The starting design was a 67-residue minibinder that laid two helices against an RsmD-family RNA methyltransferase from Chloracidobacterium.

Target sequence: MRVIAGIHKGRRLRSEPGLRVRPTSDRLRETLFNILAPRIGDKTFLDLCAGSGAVGIEALSRGAARATFVEHSRRALVALMENLARCGIGEEAEVVQRDAVSAVKQFIQVGRRFDLIFCDPPYASPLYDPLFELLGTQPLLDEDGWFIVEHHAKHAVVETIGDLRRFRAVQQGESTLSFFSRW

Starting binder sequence: MSDEVREEIREAIEEFINFFRFLIRMLKNSDNSEDFIEVMFIAFIEYYEEFREKMIELLRRDEEDDR

Predicted complex (target, then binder):
Amino acid sequence: MRVIAGIHKGRRLRSEPGLRVRPTSDRLRETLFNILAPRIGDKTFLDLCAGSGAVGIEALSRGAARATFVEHSRRALVALMENLARCGIGEEAEVVQRDAVSAVKQFIQVGRRFDLIFCDPPYASPLYDPLFELLGTQPLLDEDGWFIVEHHAKHAVVETIGDLRRFRAVQQGESTLSFFSRW
Amino acid sequence: MSDEVREEIREAIEEFINFFRFLIRMLKNSDNSEDFIEVMFIAFIEYYEEFREKMIELLRRDEEDDR
């Protein structure tokens, strides 16, 4: 697995085997960040299910000002921290050891906002409903921001999350990226 | 010592120093729970072992070049 483009292009990233058996492919990450290209510069990026950090690191490589990586698994966090260090990423990264729901609740409580939020929970995860409820009812996503969910192509995802509406869906292989924005 | 080996050693040392600086920044900017600190030490040990192995290999290559 490698950083695809930007200032860290070509850096090899370690994967942590185990809890995350569905790696985001290089092709899916390329599609995601080609769509995000006009919006990523100097923006804040939240990676809610960071794993080894491939998505959030790609965001930084492509010009995001800051990326926040949420991950609760000890093994994934070790890989994440090694990958950040291999890329020379420091102050522009924040690592939060919490489950995604707990992290989002804390961010809301302290008034955090993000321009771009990415979520890739395990297939059929019980996290979809609690995360969507928080995102749809609480101020976490910036007014002009986008929320992106990677999900299995066969798994139905709602068209609306509170004030957010799905405006784009892109299927690649067995995965779909669904893009939501405030309307 | 060849210029190639010298440059690879310099790069390895810089990467190790940058990793150590990264760990210091994370300790300053994060909740310092006992569990998170343990994760950071595990990451340091694994990275140090890679660095050590890389240095041993570079020294082995340099000795072979001297023969």

The binder's first helix brought Phe19, Phe22 and Met26 against a largely hydrophobic target patch that included Met81, Leu84, Ala85 and Val95. From the second helix, Phe36, Val39, Met40, Ile42 and Ala43 covered the target's Leu77, Val78, Met81 and Val95. Binder Asp35 and Glu38 formed salt bridges with target Arg74, while binder Glu46 and Glu50 sat near the like-charged target Glu82.

All structures and binding outcomes here were estimated by computation, and none was measured. Each step made substitutions in the parent, the best binder up to that point.

The first step, Met40Tyr, lowered predicted affinity. The methionine had rested against target Met81, and the variant could not be placed reliably on the target. A rigid ring may have fitted poorly where a flexible chain had lain.

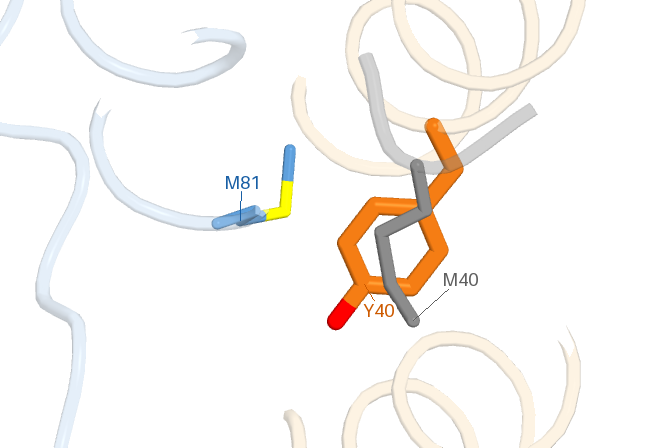
Met40Tyr beside target Met81, with the old side chain in gray, the new one in orange and target residues in blue. Only one of the repeated predictions is pictured each time, with dashes for its possible hydrogen bonds; the discussion ignores those that don't recur across predictions.

Phe36Leu left predicted affinity about level. Leucine kept the backbone hydrogen bond to target Gln97 but gave up the ring's packing against Met81, Val95 and Gln97, and binder Asp35 lost its own bond to Gln97. The contacts did not explain why this cost so little. The parent stayed unchanged.

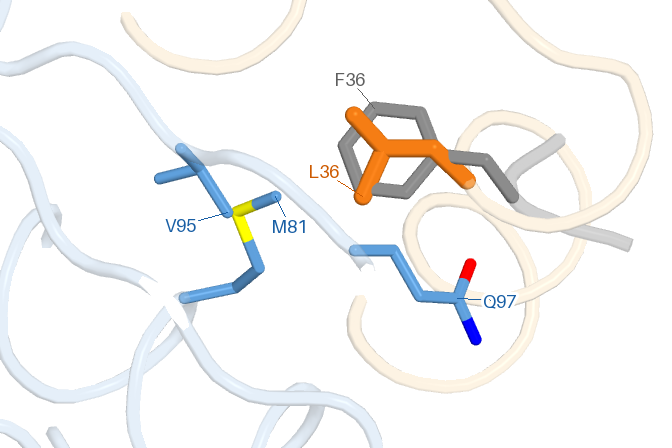
Phe36Leu with target Met81, Val95 and Gln97.

Glu15Arg + Arg21Lys + Val39Ile + Glu46Lys brought a large predicted gain and became the parent. Where Glu15 had lacked a steady partner, Arg15 lay against target Gly88 and Arg11, despite the latter's matching charge. Ile39 added target Val78 to valine's contacts with Arg74 and Leu77. Lys46 replaced an acid near target Glu82 and settled against that residue and Val78, though close to the target's positive Arg14. Position 21 had no steady contact before or after, and binder Asn18 gained a hydrogen bond to the Gly88 backbone. Fuller packing and relief of acid repulsion were plausible causes, but no substitution could be credited alone.

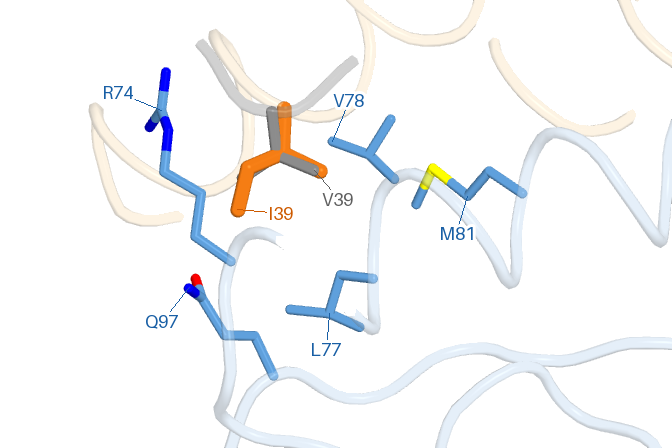
Val39Ile with target Arg74, Leu77, Val78, Met81 and Gln97.

With Asp35Asn, predicted affinity fell sharply. Aspartate had held a salt bridge to target Arg74 and a hydrogen bond to Gln97, and the variant found no dependable binding position. Since asparagine is nearly the same shape, the missing charge was the likely cause.

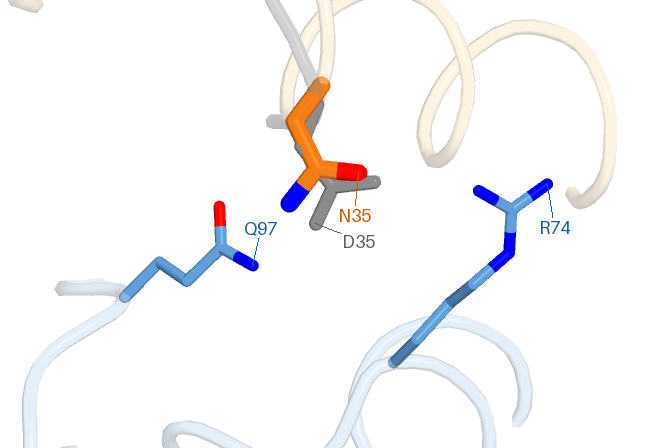
Asp35Asn with target Arg74 and Gln97.

Asp35Val + Glu38Arg was strongly disfavored by the calculation. Val35 still touched target Arg74 but could form neither of aspartate's polar bonds, and Arg38 had no steady partner. Both salt bridges to Arg74 were gone, and the added positive charge may have repelled it.

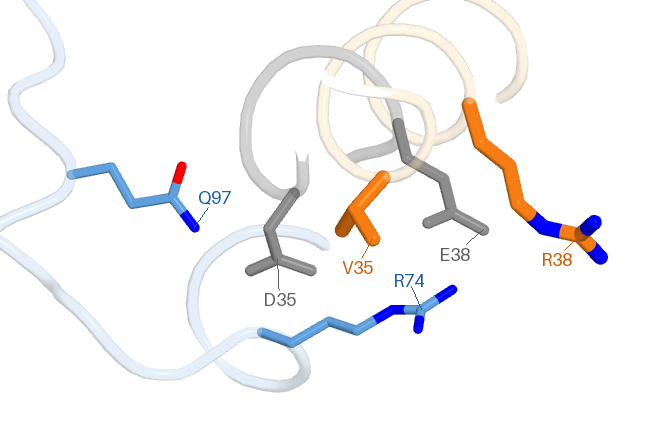
Asp35Val + Glu38Arg with target Arg74 and Gln97.

Arg25Lys + Glu38Asp + Tyr47Trp + Glu50Pro ranked far worse. In the parent, Arg25 had hydrogen-bonded to the target backbone at Gly90, Glu91 and Ala93, Glu38 and Glu50 had paired with target Arg74 and Arg86, and Tyr47 had leaned on target Ala85. The variant's placement was too uncertain to read new contacts. Proline within the second helix was one suspect among the four.

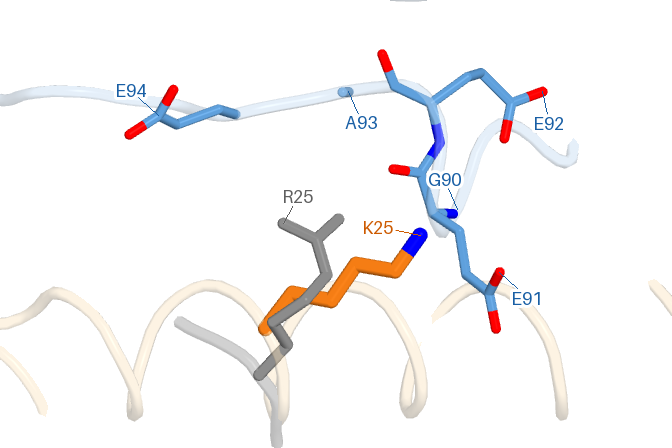
Arg25Lys, with the variant laid onto the parent's pose, near target Gly90, Glu91, Glu92, Ala93 and Glu94.

Phe36Tyr + Glu38Pro + Ile39Pro + Ala43Asn produced a large predicted loss. The original residues had together engaged target Arg74, Leu77, Val78, Met81, Val95 and Gln97, and no trustworthy complex emerged without them. Adjacent prolines probably disrupted the helix, so the step said little about the tyrosine or asparagine.

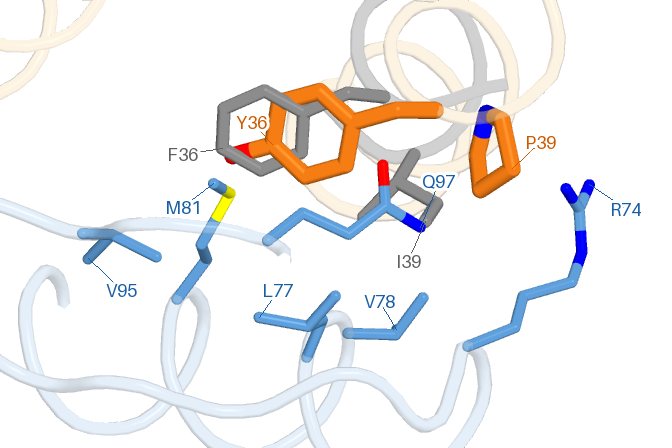
Phe36Tyr and Ile39Pro, with the variant laid onto the parent's pose, near target Arg74, Leu77, Val78, Met81, Val95 and Gln97.

Predicted affinity dropped steeply for Asp35Asn + Lys46Arg. Arg46 kept lysine's packing and added salt bridges to target Glu16 and Glu82, but Asn35 offered only a hydrogen bond to target Arg74. Asp35Asn alone had been very costly, so the arginine evidently could not compensate, and its own worth remained unknown.

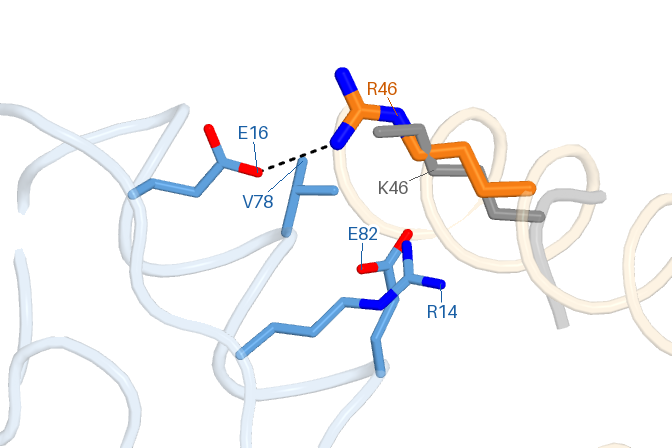
Lys46Arg with target Arg14, Glu16, Val78 and Glu82.

Phe22Tyr ranked far below the parent. Phenylalanine had nestled among target Met81, Leu84, Gly90, Ala93 and Val95, whereas tyrosine retained only Met81 and Gly90. Binder Asn18 and Arg25 also lost hydrogen bonds to the target backbone. The snug, nonpolar site apparently had no room for a hydroxyl.

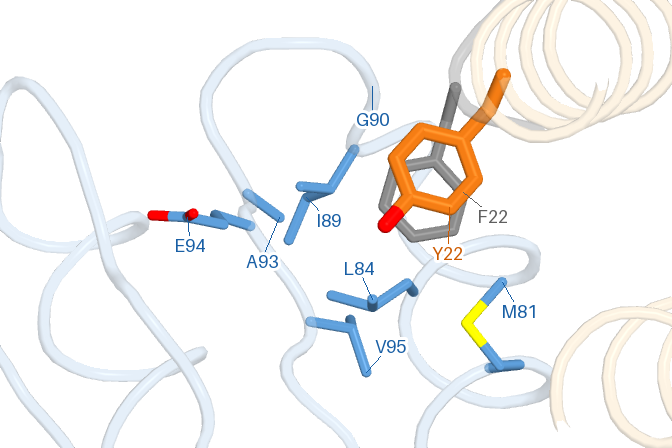
Phe22Tyr with target Met81, Leu84, Ile89, Gly90, Ala93, Glu94 and Val95.

The calculation heavily disfavored Phe36Val. The ring had spanned target Leu77, Met81, Val95 and Gln97, and the variant had no convincing docked arrangement. Leucine had been tolerated in the earlier parent, so the trouble may have been valine's smaller size or its branching next to the backbone, which suits helices poorly.

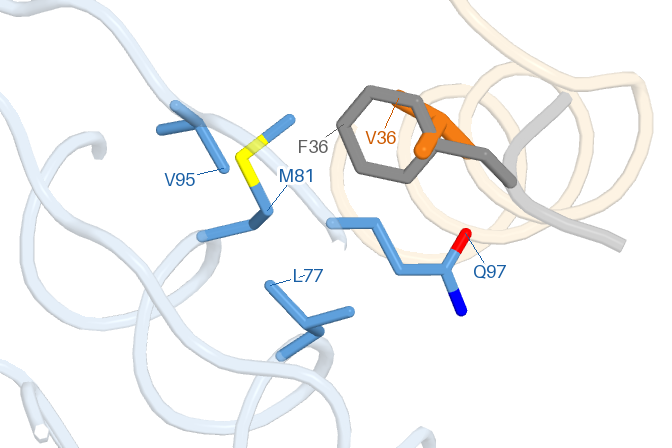
Phe36Val with target Leu77, Met81, Val95 and Gln97.

Arg25Ala raised predicted affinity and was carried forward. Alanine only grazed target Glu91, giving up arginine's hydrogen bonds to the backbone of Gly90, Glu91 and Ala93. Elsewhere, binder Arg15 bonded to the target's Arg86 backbone and Ile39 reached Met81, while Ser33 lost a bond to Gln97. The local contacts did not explain the gain, though removing a long side chain may have let the helices seat better.

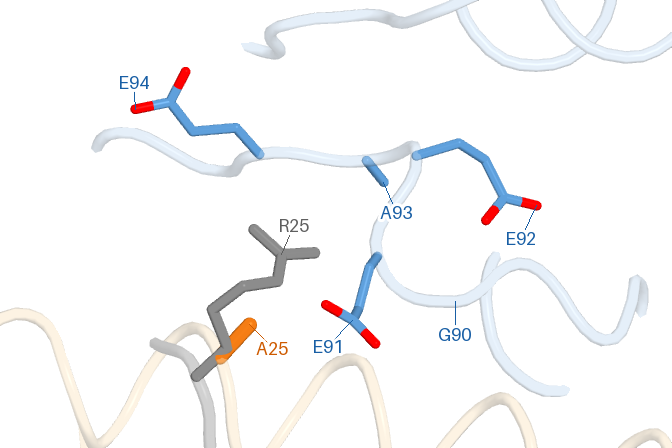
Arg25Ala with target Gly90, Glu91, Glu92, Ala93 and Glu94.

Met26Asn ranked better and became the next parent. Methionine had lain against target Glu94 and Val95, whereas asparagine hydrogen-bonded to the backbone of Ala93 and Val95. Its amide, both donor and acceptor, seemed well matched to the exposed edge of this strand. Binder Asp31 also gained a salt bridge to target Arg98.

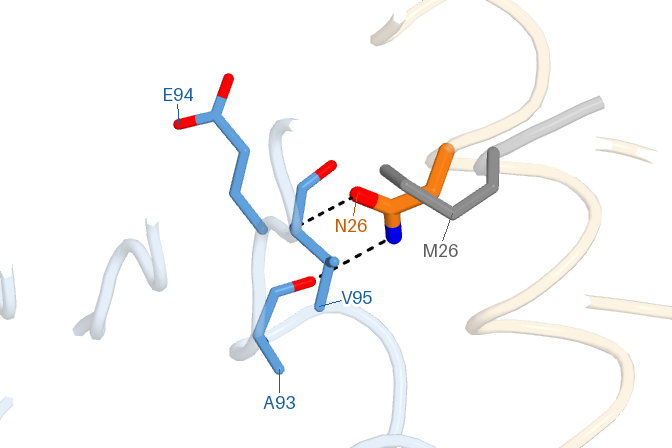
Met26Asn with target Ala93, Glu94 and Val95.

Ile39Val + Ala43Ile gave a predicted loss. Val39 kept the same target partners, and Ile43 added Val78 and Glu82 to alanine's contact with Met81. However, binder Ile42 and Lys46 both left Val78, suggesting that bulk at 43 displaced its neighbors, although the smaller residue at 39 could have contributed.

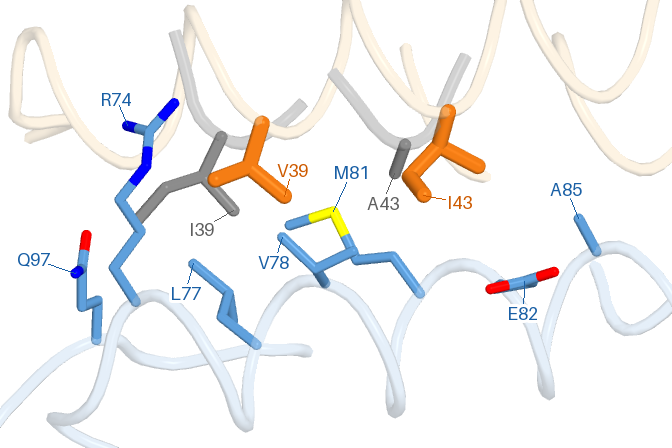
Ile39Val + Ala43Ile with target Arg74, Leu77, Val78, Met81, Glu82, Ala85 and Gln97.

For Phe19Trp + Ile39Val + Ile42Leu + Glu50Asp, predicted affinity fell a long way. Trp19 extended from target Ala85 to Met81 and Leu84, and Val39 again kept its partners. Leu42 left target Val78 and merely brushed Arg74, binder Lys46 also left Val78, and the shorter Asp50 lost the salt bridge to target Arg86. These losses may have outweighed the larger ring's contacts, but the four effects could not be separated.

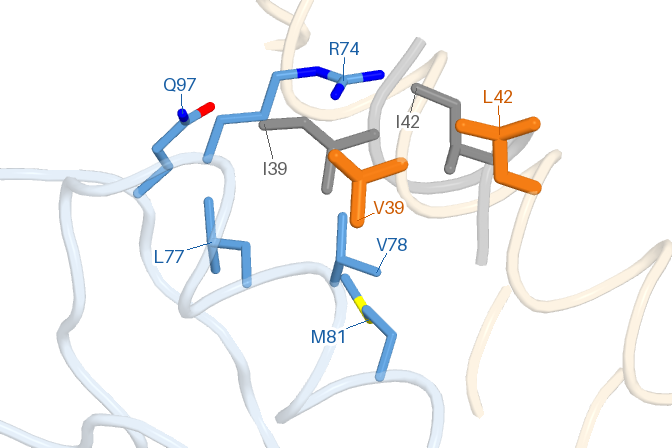
Ile39Val and Ile42Leu with target Arg74, Leu77, Val78, Met81 and Gln97.

Met40Gln was disfavored by the calculation. Glutamine still met target Met81, but binder Ile39 lost that contact and Asn26 lost its bond to the Ala93 backbone. New polar bonds from binder Ser33 and Lys46 did not make up the difference. Taken with the tyrosine result, this suggested that position 40 needed a side chain both flexible and nonpolar.

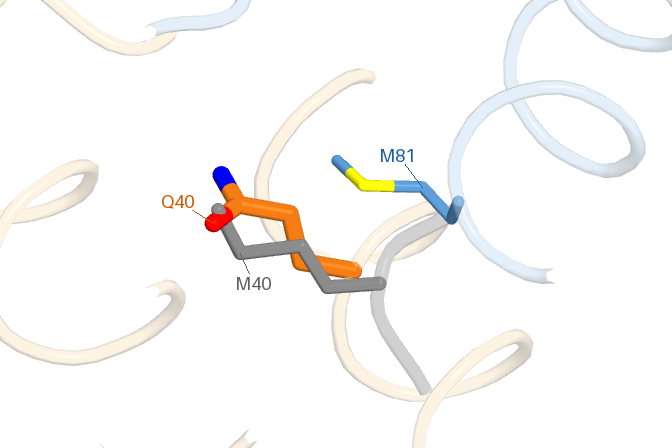
Met40Gln with target Met81.

Predicted affinity rose with Asp31Tyr + Tyr47Ala, and both were kept. In the binder's loop, Tyr31 traded aspartate's salt bridge to target Arg98 for packing against Val96, Gln106 and Phe107. Ala47 kept only a faint contact with target Ala85, where tyrosine had rested. The newly covered surface was the likelier source of the gain, though neither substitution was tried alone.

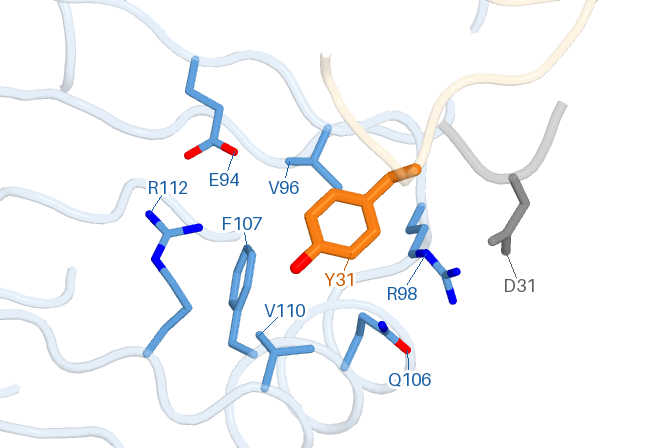
Asp31Tyr, with the old binder laid onto the new pose, near target Glu94, Val96, Arg98, Gln106, Phe107, Val110 and Arg112.

That design was the best overall, ranking far above the start with a confidently predicted interface. It carried Glu15Arg + Arg21Lys + Arg25Ala + Met26Asn + Asp31Tyr + Val39Ile + Glu46Lys + Tyr47Ala.

Final binder sequence: MSDEVREEIREAIERFINFFKFLIANLKNSYNSEDFIEIMFIAFIKAYEEFREKMIELLRRDEEDDR

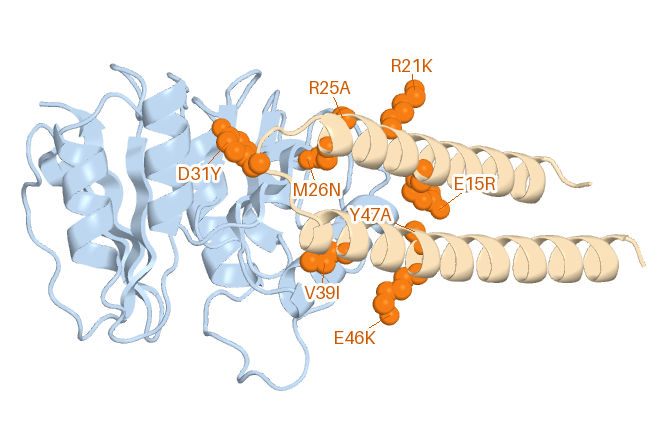
The final complex, with the target in pale blue, the binder in pale orange and side chains that differ from the start as orange spheres.

For this target, the predictions favored a closely fitted nonpolar core around its Met81: phenylalanine at binder position 22, methionine at 40, and phenylalanine or possibly leucine at 36. They favored a negative charge at 35 facing target Arg74, alanine at 25, and asparagine at 26 to bond with the target's strand. With less certainty, because these were changed only in combination, they favored isoleucine at 39 and 42 over target Val78, a small residue at 43, glutamate at 38 and 50, lysine at 46 near target Glu82, and tyrosine at 31 reaching toward target Phe107. They disfavored a neutral residue at 35, a hydroxyl on the ring at 22, valine at 36, tyrosine or glutamine at 40 and, most likely, proline within the second helix.